# A minibinder against a Eubacteriales recombinase

The target is a recombinase family protein from Eubacteriales.

Target sequence: MSKKKQKVVCYMRVATREQLNDREQELRQFAKKHDYEITDFVIEQRSGLAAYSETLNGLLQNQSVRNILMPNISGLSRNISVLQGILRTAEKNNKNIISTDGSCESYPIY

Starting binder: SIIFMIYDKELKEALKKLIKEFGDRVIVHEYDNGAVKVEPKDGNEDAADRFIDLLFEKIEELEQQ

Here is the predicted structure of the unmutated complex.
Amino acid sequence: MSKKKQKVVCYMRVATREQLNDREQELRQFAKKHDYEITDFVIEQRSGLAAYSETLNGLLQNQSVRNILMPNISGLSRNISVLQGILRTAEKNNKNIISTDGSCESYPIY
Amino acid sequence: SIIFMIYDKELKEALKKLIKEFGDRVIVHEYDNGAVKVEPKDGNEDAADRFIDLLFEKIEELEQQ
Repeated sequence: MSKKKQKVVCYMRVATREQLNDREQELRQFAKKHDYEITDFVIEQRSGLAAYSETLNGLLQNQSVRNILMPNISGLSRNISVLQGILRTAEKNNKNIISTDGSCESYPIY
Repeated sequence: SIIFMIYDKELKEALKKLIKEFGDRVIVHEYDNGAVKVEPKDGNEDAADRFIDLLFEKIEELEQQ
């Protein structure tokens, strides 16, 4: 029987239990509205240069992951060139990055 | 499932202590890429919740440095 829902992996960076709870609720509400099936919440703590890149980069290369849902794209990096690189890598690997604030869909990647 | 990506050395040390303290009440899955999953063992939901609370206490401490 074929699946009728798109599966998403949620990605978030949080520093407190309250932030986790708030972001989880936000992402679940978004997924319900858009009929997405959440498979996992991937939580990254405090960013270092390598740490934030390593986690998301791993999702972008994971053959079992097609759609990545997150609260916003601006939290991924302060550096616009890095953000553009992340989005270009996602496109190259046929991954969809989806943000609940809509910023991903409007972000120029040229 | 909720997956924590743990790379920080001090956070890894805190994780090891928590695993030892909660050994028979919580199931902790550790993966090569730094991913960690925490599940209650035998319905010990309160223990799993407290484990995660204590983990976040350490995360908050490290974030304020």

All structures here are computed, and every effect on binding is a prediction drawn from them rather than a measurement.

## The first strand and second helix

What Ile3→Val + Glu63→Leu does, in prediction, is reduce binding sharply. The binder's Ile3 lies against the target's Asp40 and Val42, and its backbone pairs with target Phe41 and Ile43. Glu63, in the binder's second helix, touches target Ala15 and Arg46. With a shorter side chain at one site and no charge at the other, the mutant finds no reliable placement. Either replacement could be responsible.

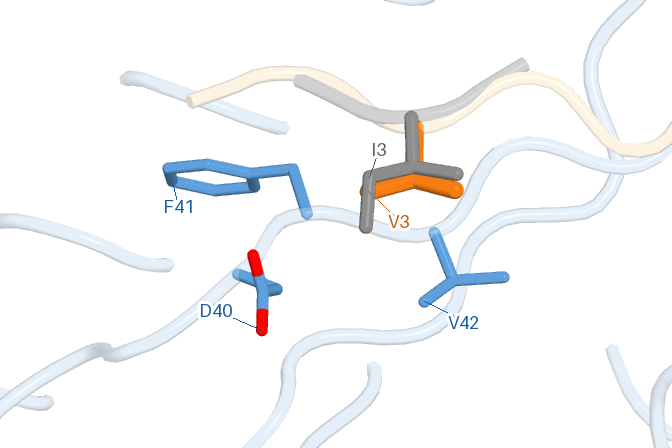
Ile3→Val near the target's Asp40, Phe41 and Val42, with the old side chain gray, the new one orange and target residues blue. Dashes in these pictures mark polar contacts in a single prediction; a bond that most other predictions lack is treated as absent in the text.

Phe56→Leu, within the second helix, is predicted to disfavor binding. The phenyl ring spans the target's Val14, Ala15, Thr16, Arg17 and Leu20, whereas leucine misses Arg17 and Leu20. The binder's Ile2 now meets Leu20 and its Glu60 meets Ala15, but its Tyr7 loses a hydrogen bond to target Thr55. Leucine may be too short to cover this patch.

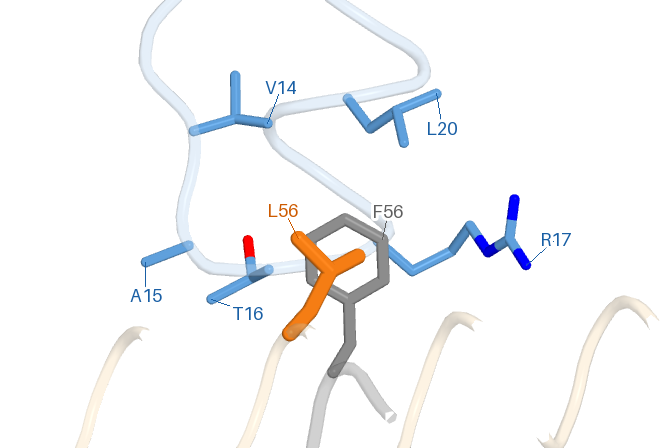
Phe56→Leu beside target Val14, Ala15, Thr16, Arg17 and Leu20.

The likely reading of Ser1→Asp + Ile52→Met + Leu62→Phe is a large loss in affinity. In the working design, the best so far, Ser1 pairs its backbone with target Phe41, Ile52 rests on target Arg17, and Leu62 has no lasting contact. The mutant has no dependable bound structure. A new negative charge near target Asp40 may be unwelcome, though its effect cannot be separated from the others.

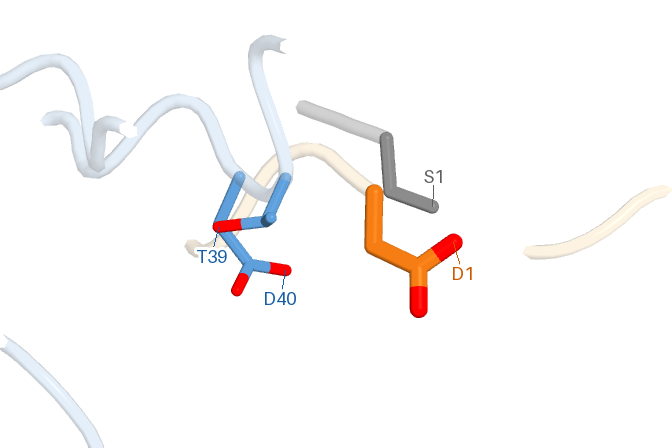
Ser1→Asp beside target Thr39 and Asp40.

The modeled effect of Asp8→Gly + Phe56→Tyr + Glu60→Ser is to reduce binding greatly. Binder Asp8 only grazes target Gln45, while Phe56 and Glu60 both lie on target Thr16. Tyrosine brings a hydroxyl to the patch around target Val14 and Leu20, serine shortens the reach of position 60, and glycine may loosen a loop. No convincing complex forms, and the cause is unresolved.

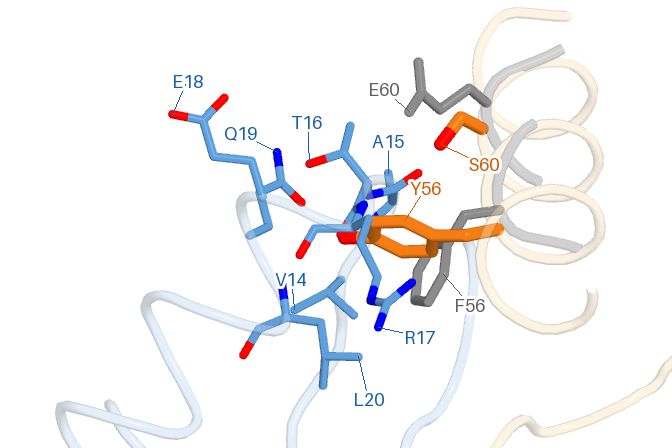
Phe56→Tyr + Glu60→Ser, overlaid on the earlier design's pose, with target Val14 through Leu20.

## The ends of the first strand

Ser1→Tyr is predicted to disfavor binding strongly. Serine's contact with target Phe41 runs through the backbone, which tyrosine could in principle preserve, yet the mutant has no settled position on the target. The contacts do not explain this, although a bulky ring may fit poorly at the end of the paired strands.

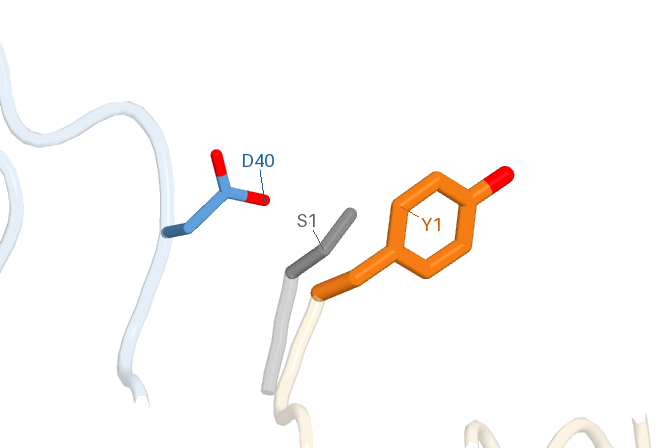
Ser1→Tyr beside target Asp40.

Tyr7→Lys probably brings a loss in affinity, according to the model. Tyr7, in the loop after the binder's first strand, leans on target Ala51 and hydrogen-bonds to target Thr55. With lysine the binder's placement becomes uncertain, suggesting that this version of the interface relies on the tyrosine.

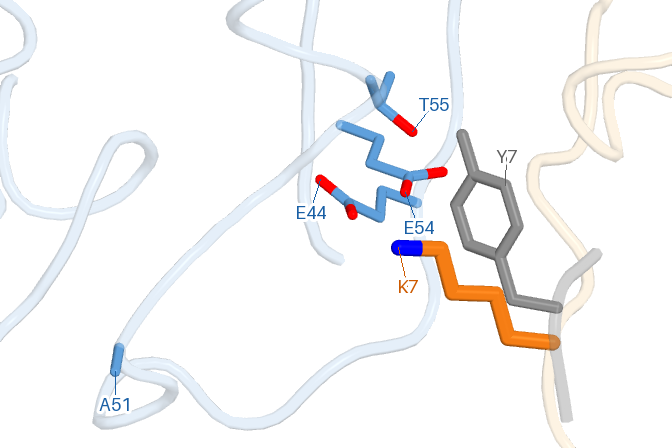
Tyr7→Lys among target Glu44, Ala51, Glu54 and Thr55.

## The patch around the target's Leu20

What Phe56→Tyr + Glu63→Gln is expected to do is weaken binding severely. Both replacements are chemically modest: one adds a hydroxyl to the ring lying between target Val14 and Leu20, and the other removes a charge beside target Arg46. Even so, no trustworthy complex emerges. Tyr56 has now appeared in two much weaker mutants, which makes it a suspect without isolating it.

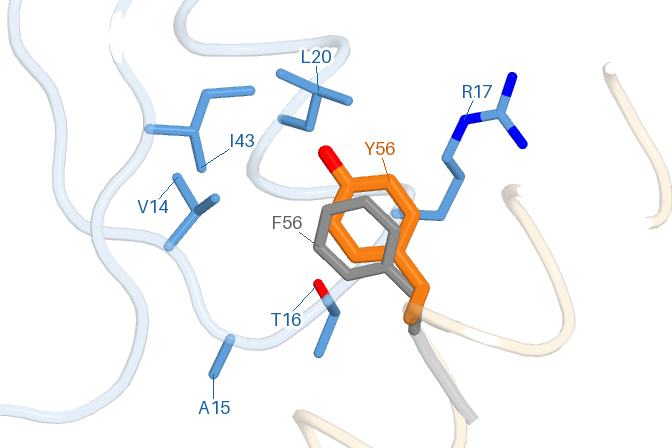
Phe56→Tyr, overlaid on the earlier design's pose, with target Val14 through Arg17, Leu20 and Ile43.

Ile2→Met + Phe56→Met is predicted to favor binding, and this mutant becomes the working design. Ile2 touches target Phe41 and Ile43; Met2 keeps Ile43 and reaches Leu20 and Glu24 instead of Phe41. Met56 covers target Thr16, Arg17 and Leu20, retaining the reach that leucine lacks. The binder's Phe4 also settles onto Leu20, and its Glu63 gains hydrogen bonds to target Gln45 and the Ser47 backbone. Flexible, unbranched side chains may let strand and helix close together around Leu20, but the credit belongs to the pair.

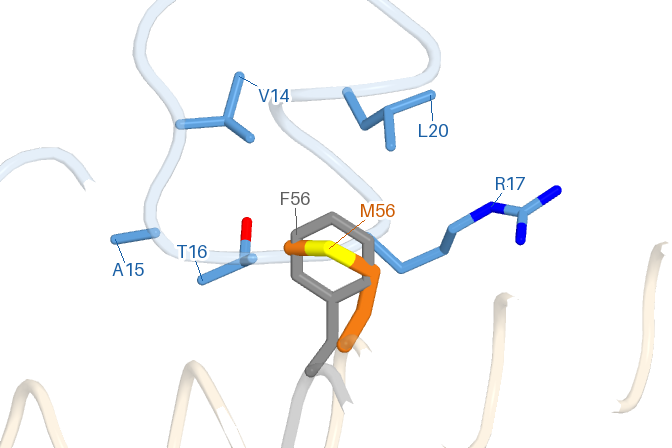
Phe56→Met beside target Val14, Ala15, Thr16, Arg17 and Leu20.

## The rim of the interface

The computed verdict on Lys9→Pro + Gln64→Ala is probably no real difference. These positions, in the binder's first and second helices, make no persistent target contact before or after replacement. Binder Met5 picks up a contact with target Glu44, without evident benefit, and the working design is retained.

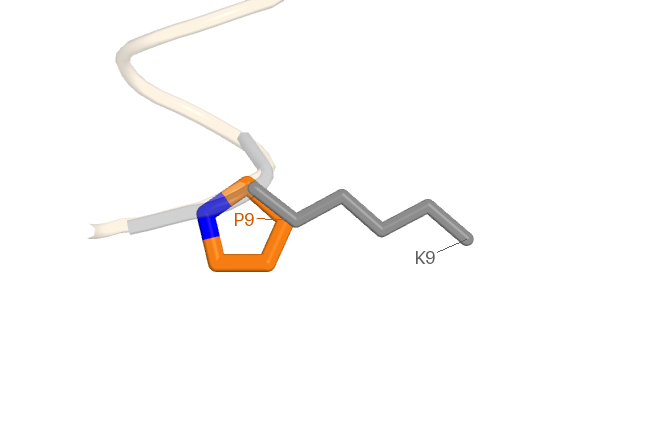
Lys9→Pro, with no target residue near enough to be drawn.

What Tyr7→Lys + Leu15→Ala + Asp46→Glu does in the model is boost binding, and all three replacements are carried forward. Lys7 exchanges tyrosine's hydrogen bond to target Thr55 for a salt bridge with target Glu44. Binder positions 15 and 46 stay out of steady contact. Elsewhere, binder Leu11 comes to rest on target Gln45, while Met5 loses its contact with target Val42. The salt bridge is a plausible contributor, but Lys7 alone is unfavorable in the starting binder, so any benefit seems to depend on the methionines or on the accompanying replacements.

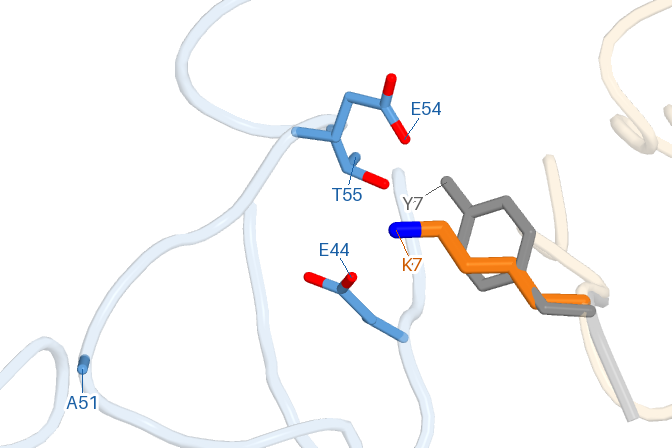
Tyr7→Lys with the target's Glu44, Ala51, Glu54 and Thr55.

Lys37→Arg, in the binder's third strand, has a neutral predicted influence on binding and is not adopted. Lysine only brushes target Asp40, whereas arginine forms a salt bridge with it. An ion pair at the rim may gain little over the interactions that both charges already make with water.

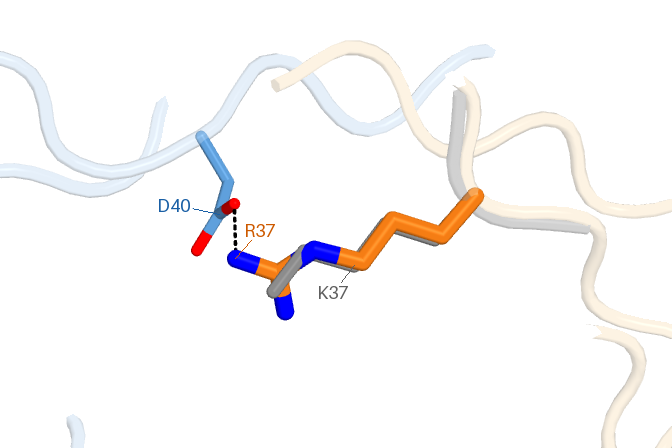
Lys37→Arg beside target Asp40.

## The paired strands and the target's Ala15–Thr16 loop

Ile3→Pro + Asp8→Ile + Met56→Tyr reads as a large predicted loss in affinity. Proline has no amide hydrogen to donate, and position 3 loses both its side-chain contacts and its backbone pairing with target Phe41 and Ile43. Ile8 loses aspartate's faint contact with target Gln45. The binder docks differently, with Tyr56 on target Ile80, Leu83 and Leu87. Broken strand pairing is a reasonable explanation, though the replacements are not tested apart.

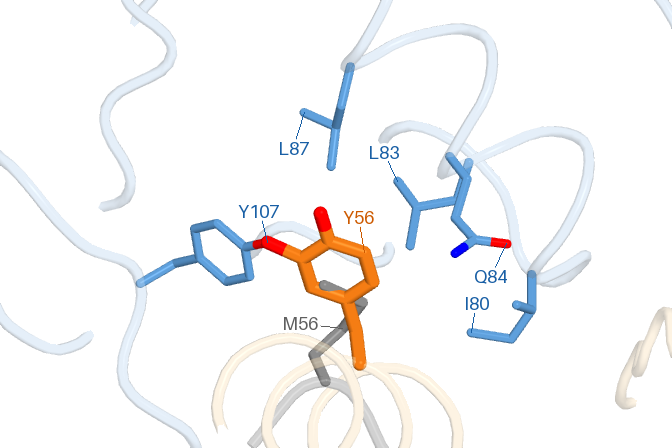
Met56→Tyr, with the old binder overlaid on the new pose, near target Ile80, Leu83, Gln84, Leu87 and Tyr107.

The predicted effect of Glu60→Leu is to reduce binding steeply. Glu60 lies on target Thr16 and hydrogen-bonds to the backbone of target Arg17. Leucine cannot make that bond and only skims Ala15 and Thr16. Binder Glu63 also loses its hold on target Ala15 and Ser47. New contacts from binder Asp49 to Arg17 and from Met56 to Ala15 do not compensate. The carboxylate appears to fix this end of the helix against the target's loop.

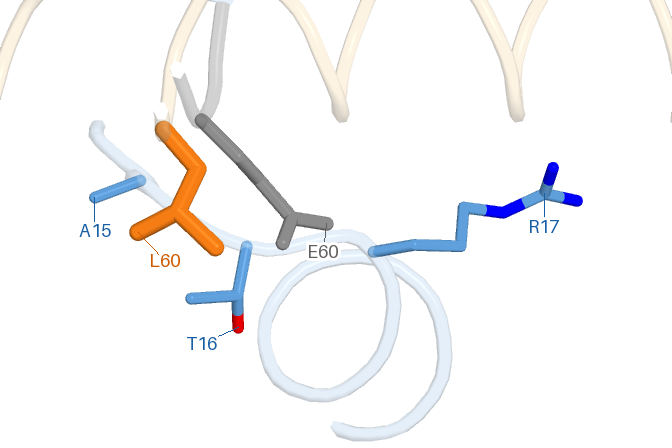
Glu60→Leu beside target Ala15, Thr16 and Arg17.

Ile3→Leu + Lys37→Pro + Ile59→Leu is expected to disfavor binding heavily. The leucines move the side-chain branch at position 3, by target Val42, and at position 59, by target Ala15 and Gln45. Proline may disturb the binder's own sheet near target Asp40. The mutant yields no credible complex, so the damage cannot be traced to one site.

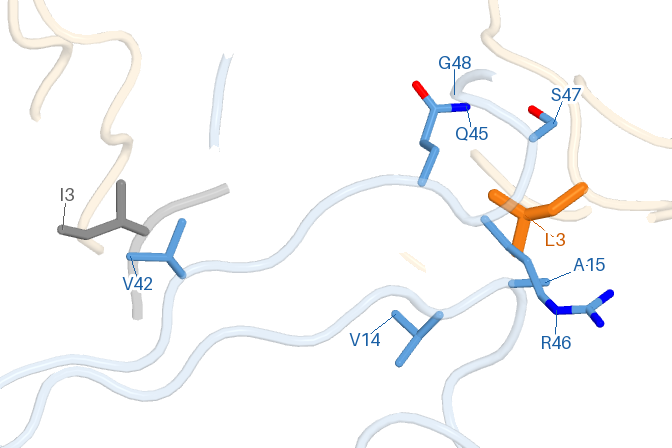
Ile3→Leu, overlaid on the earlier design's pose, with target Val14, Ala15, Val42 and Gln45 through Gly48.

For Ile3→Val + Phe4→Tyr + Glu60→Asp, the model points to a large loss in affinity. Valine trims the side chain facing target Asp40 and Val42, tyrosine adds polarity against target Leu20 and Ile43, and aspartate may fall short of the target's Arg17 backbone. These remain conjectures, since the mutant has no well-defined bound position.

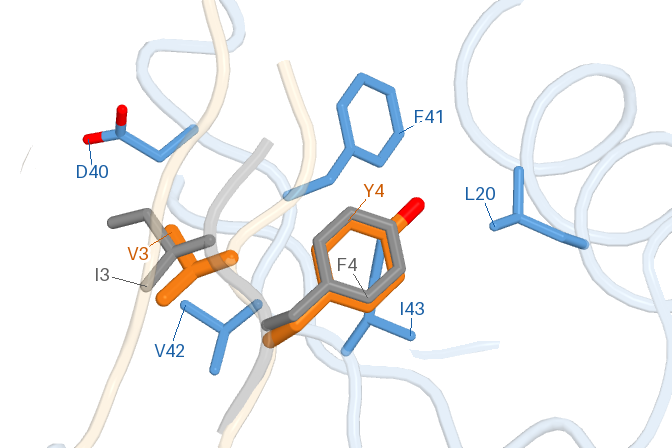
Ile3→Val + Phe4→Tyr, overlaid on the earlier design's pose, with target Leu20 and Asp40 through Ile43.

What Met56→Glu does, by prediction, is cut binding drastically. Met56 in the working design covers target Val14, Thr16, Arg17 and Leu20. Glutamate is of similar length, yet no reliable complex is found. Burying a charge against valine and leucine probably costs more than nearby Arg17 can repay.

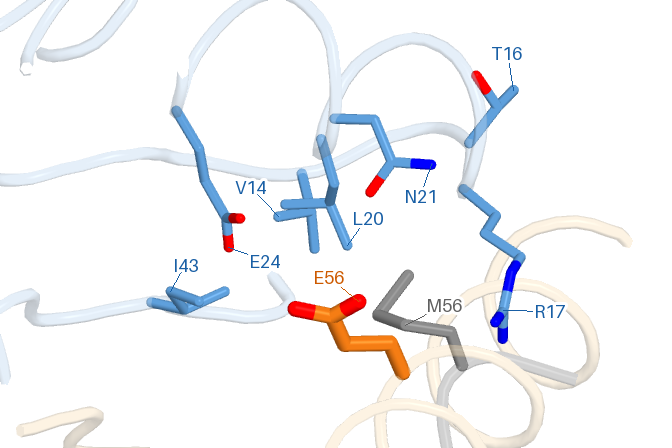
Met56→Glu among target Val14, Thr16, Arg17, Leu20, Asn21, Glu24 and Ile43.

Ile3→Met, within the paired strand, strongly disfavors modeled binding. Methionine preserves the backbone hydrogen bonds to target Phe41 and Ile43 but gives up isoleucine's contacts with Asp40 and Val42. A new bond from the backbone of binder Asp49 to target Arg17 does not offset this. Backbone pairing thus seems insufficient without isoleucine's particular size and strand-favoring shape.

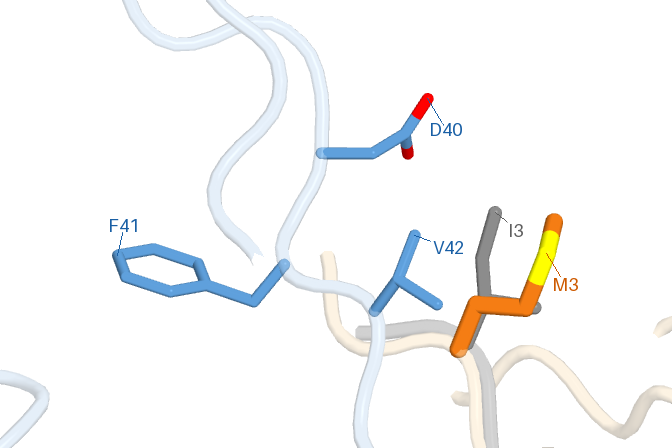
Ile3→Met beside target Asp40, Phe41 and Val42.

The expectation for Ile3→Glu + Met56→Asp + Ile59→Phe is a severe loss in affinity. Glu3 would bring like charge toward target Asp40, Asp56 would put a charge by target Val14 and Leu20, and Phe59 would add bulk against target Ala15 and Gln45. The binder cannot be placed with confidence, in keeping with the single replacements at positions 3 and 56.

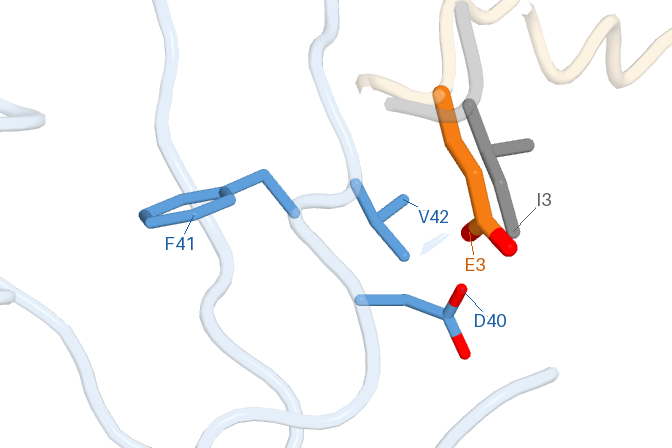
Ile3→Glu, overlaid on the earlier design's pose, with target Asp40, Phe41 and Val42.

## The binder's first helix

What Lys9→Pro does on its own is boost predicted binding, and it joins the working design. Neither residue holds a steady contact with the target, so contacts do not explain the gain. Proline near the start of a helix may stiffen the adjoining loop, which carries Lys7. Its earlier neutral showing comes with Tyr7 still present and Gln64→Ala alongside, and either difference could matter.

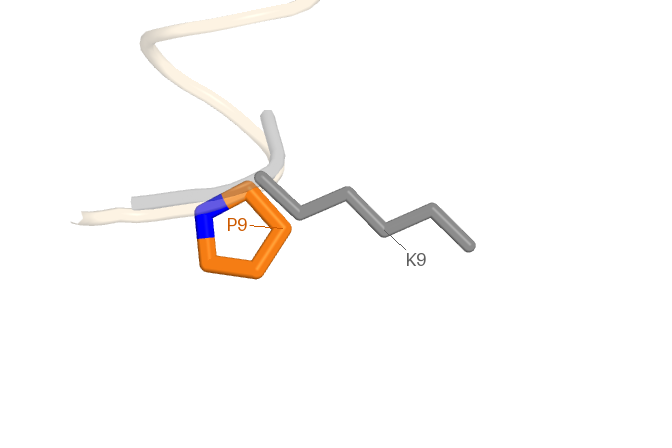
Lys9→Pro, with no target residue close enough to appear.

## What the target asks of a binder

The best design carries Ile2→Met + Tyr7→Lys + Lys9→Pro + Leu15→Ala + Asp46→Glu + Phe56→Met. Its interface is modeled with confidence, and it is predicted to bind far better than the starting binder.

Final binder: SMIFMIKDPELKEAAKKLIKEFGDRVIVHEYDNGAVKVEPKDGNEEAADRFIDLLMEKIEELEQQ

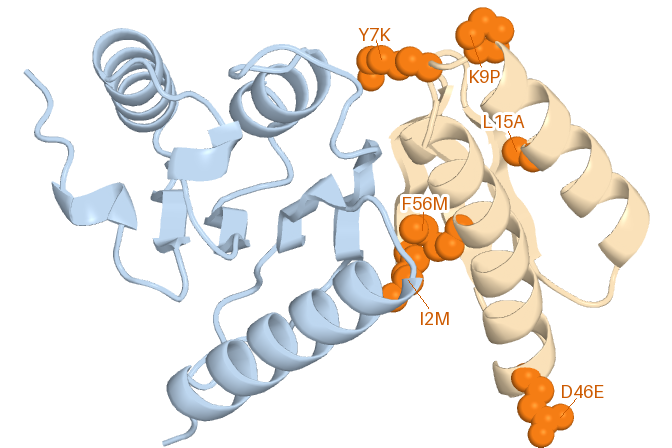
The whole final complex, with the target pale blue, the binder pale orange and side chains that differ from the start as orange spheres.

The predictions favor a binder strand that pairs with the target's Phe41 and Ile43, with a small serine at position 1 and isoleucine at position 3. They favor a nonpolar cover for target Leu20, supplied by Met2, Phe4 and the long, flexible Met56.

Around that core, the favored binder has Glu60 bonded to the backbone of target Arg17, and Glu63 bonded to target Gln45 and Ser47. Its Ile52 and Asp53 meet Arg17 by packing and by charge, while Ile59 lies on target Ala15 and Gln45, though none of these three is tested alone. Lys7 pairs with target Glu44 and, in the final complex, also reaches Leu49 and Thr55. It is favored only in company with the other retained replacements.

The predictions argue against tyrosine at binder position 1, methionine at 3, leucine or a negative charge at 56, and leucine at 60. Other replacements of Ile3, and tyrosine at 56, appear only in combinations, all strongly disfavored. An added salt bridge to target Asp40 brings no predicted benefit, so the priority is a well-paired strand, close nonpolar packing and the polar bonds that hold the helix in place.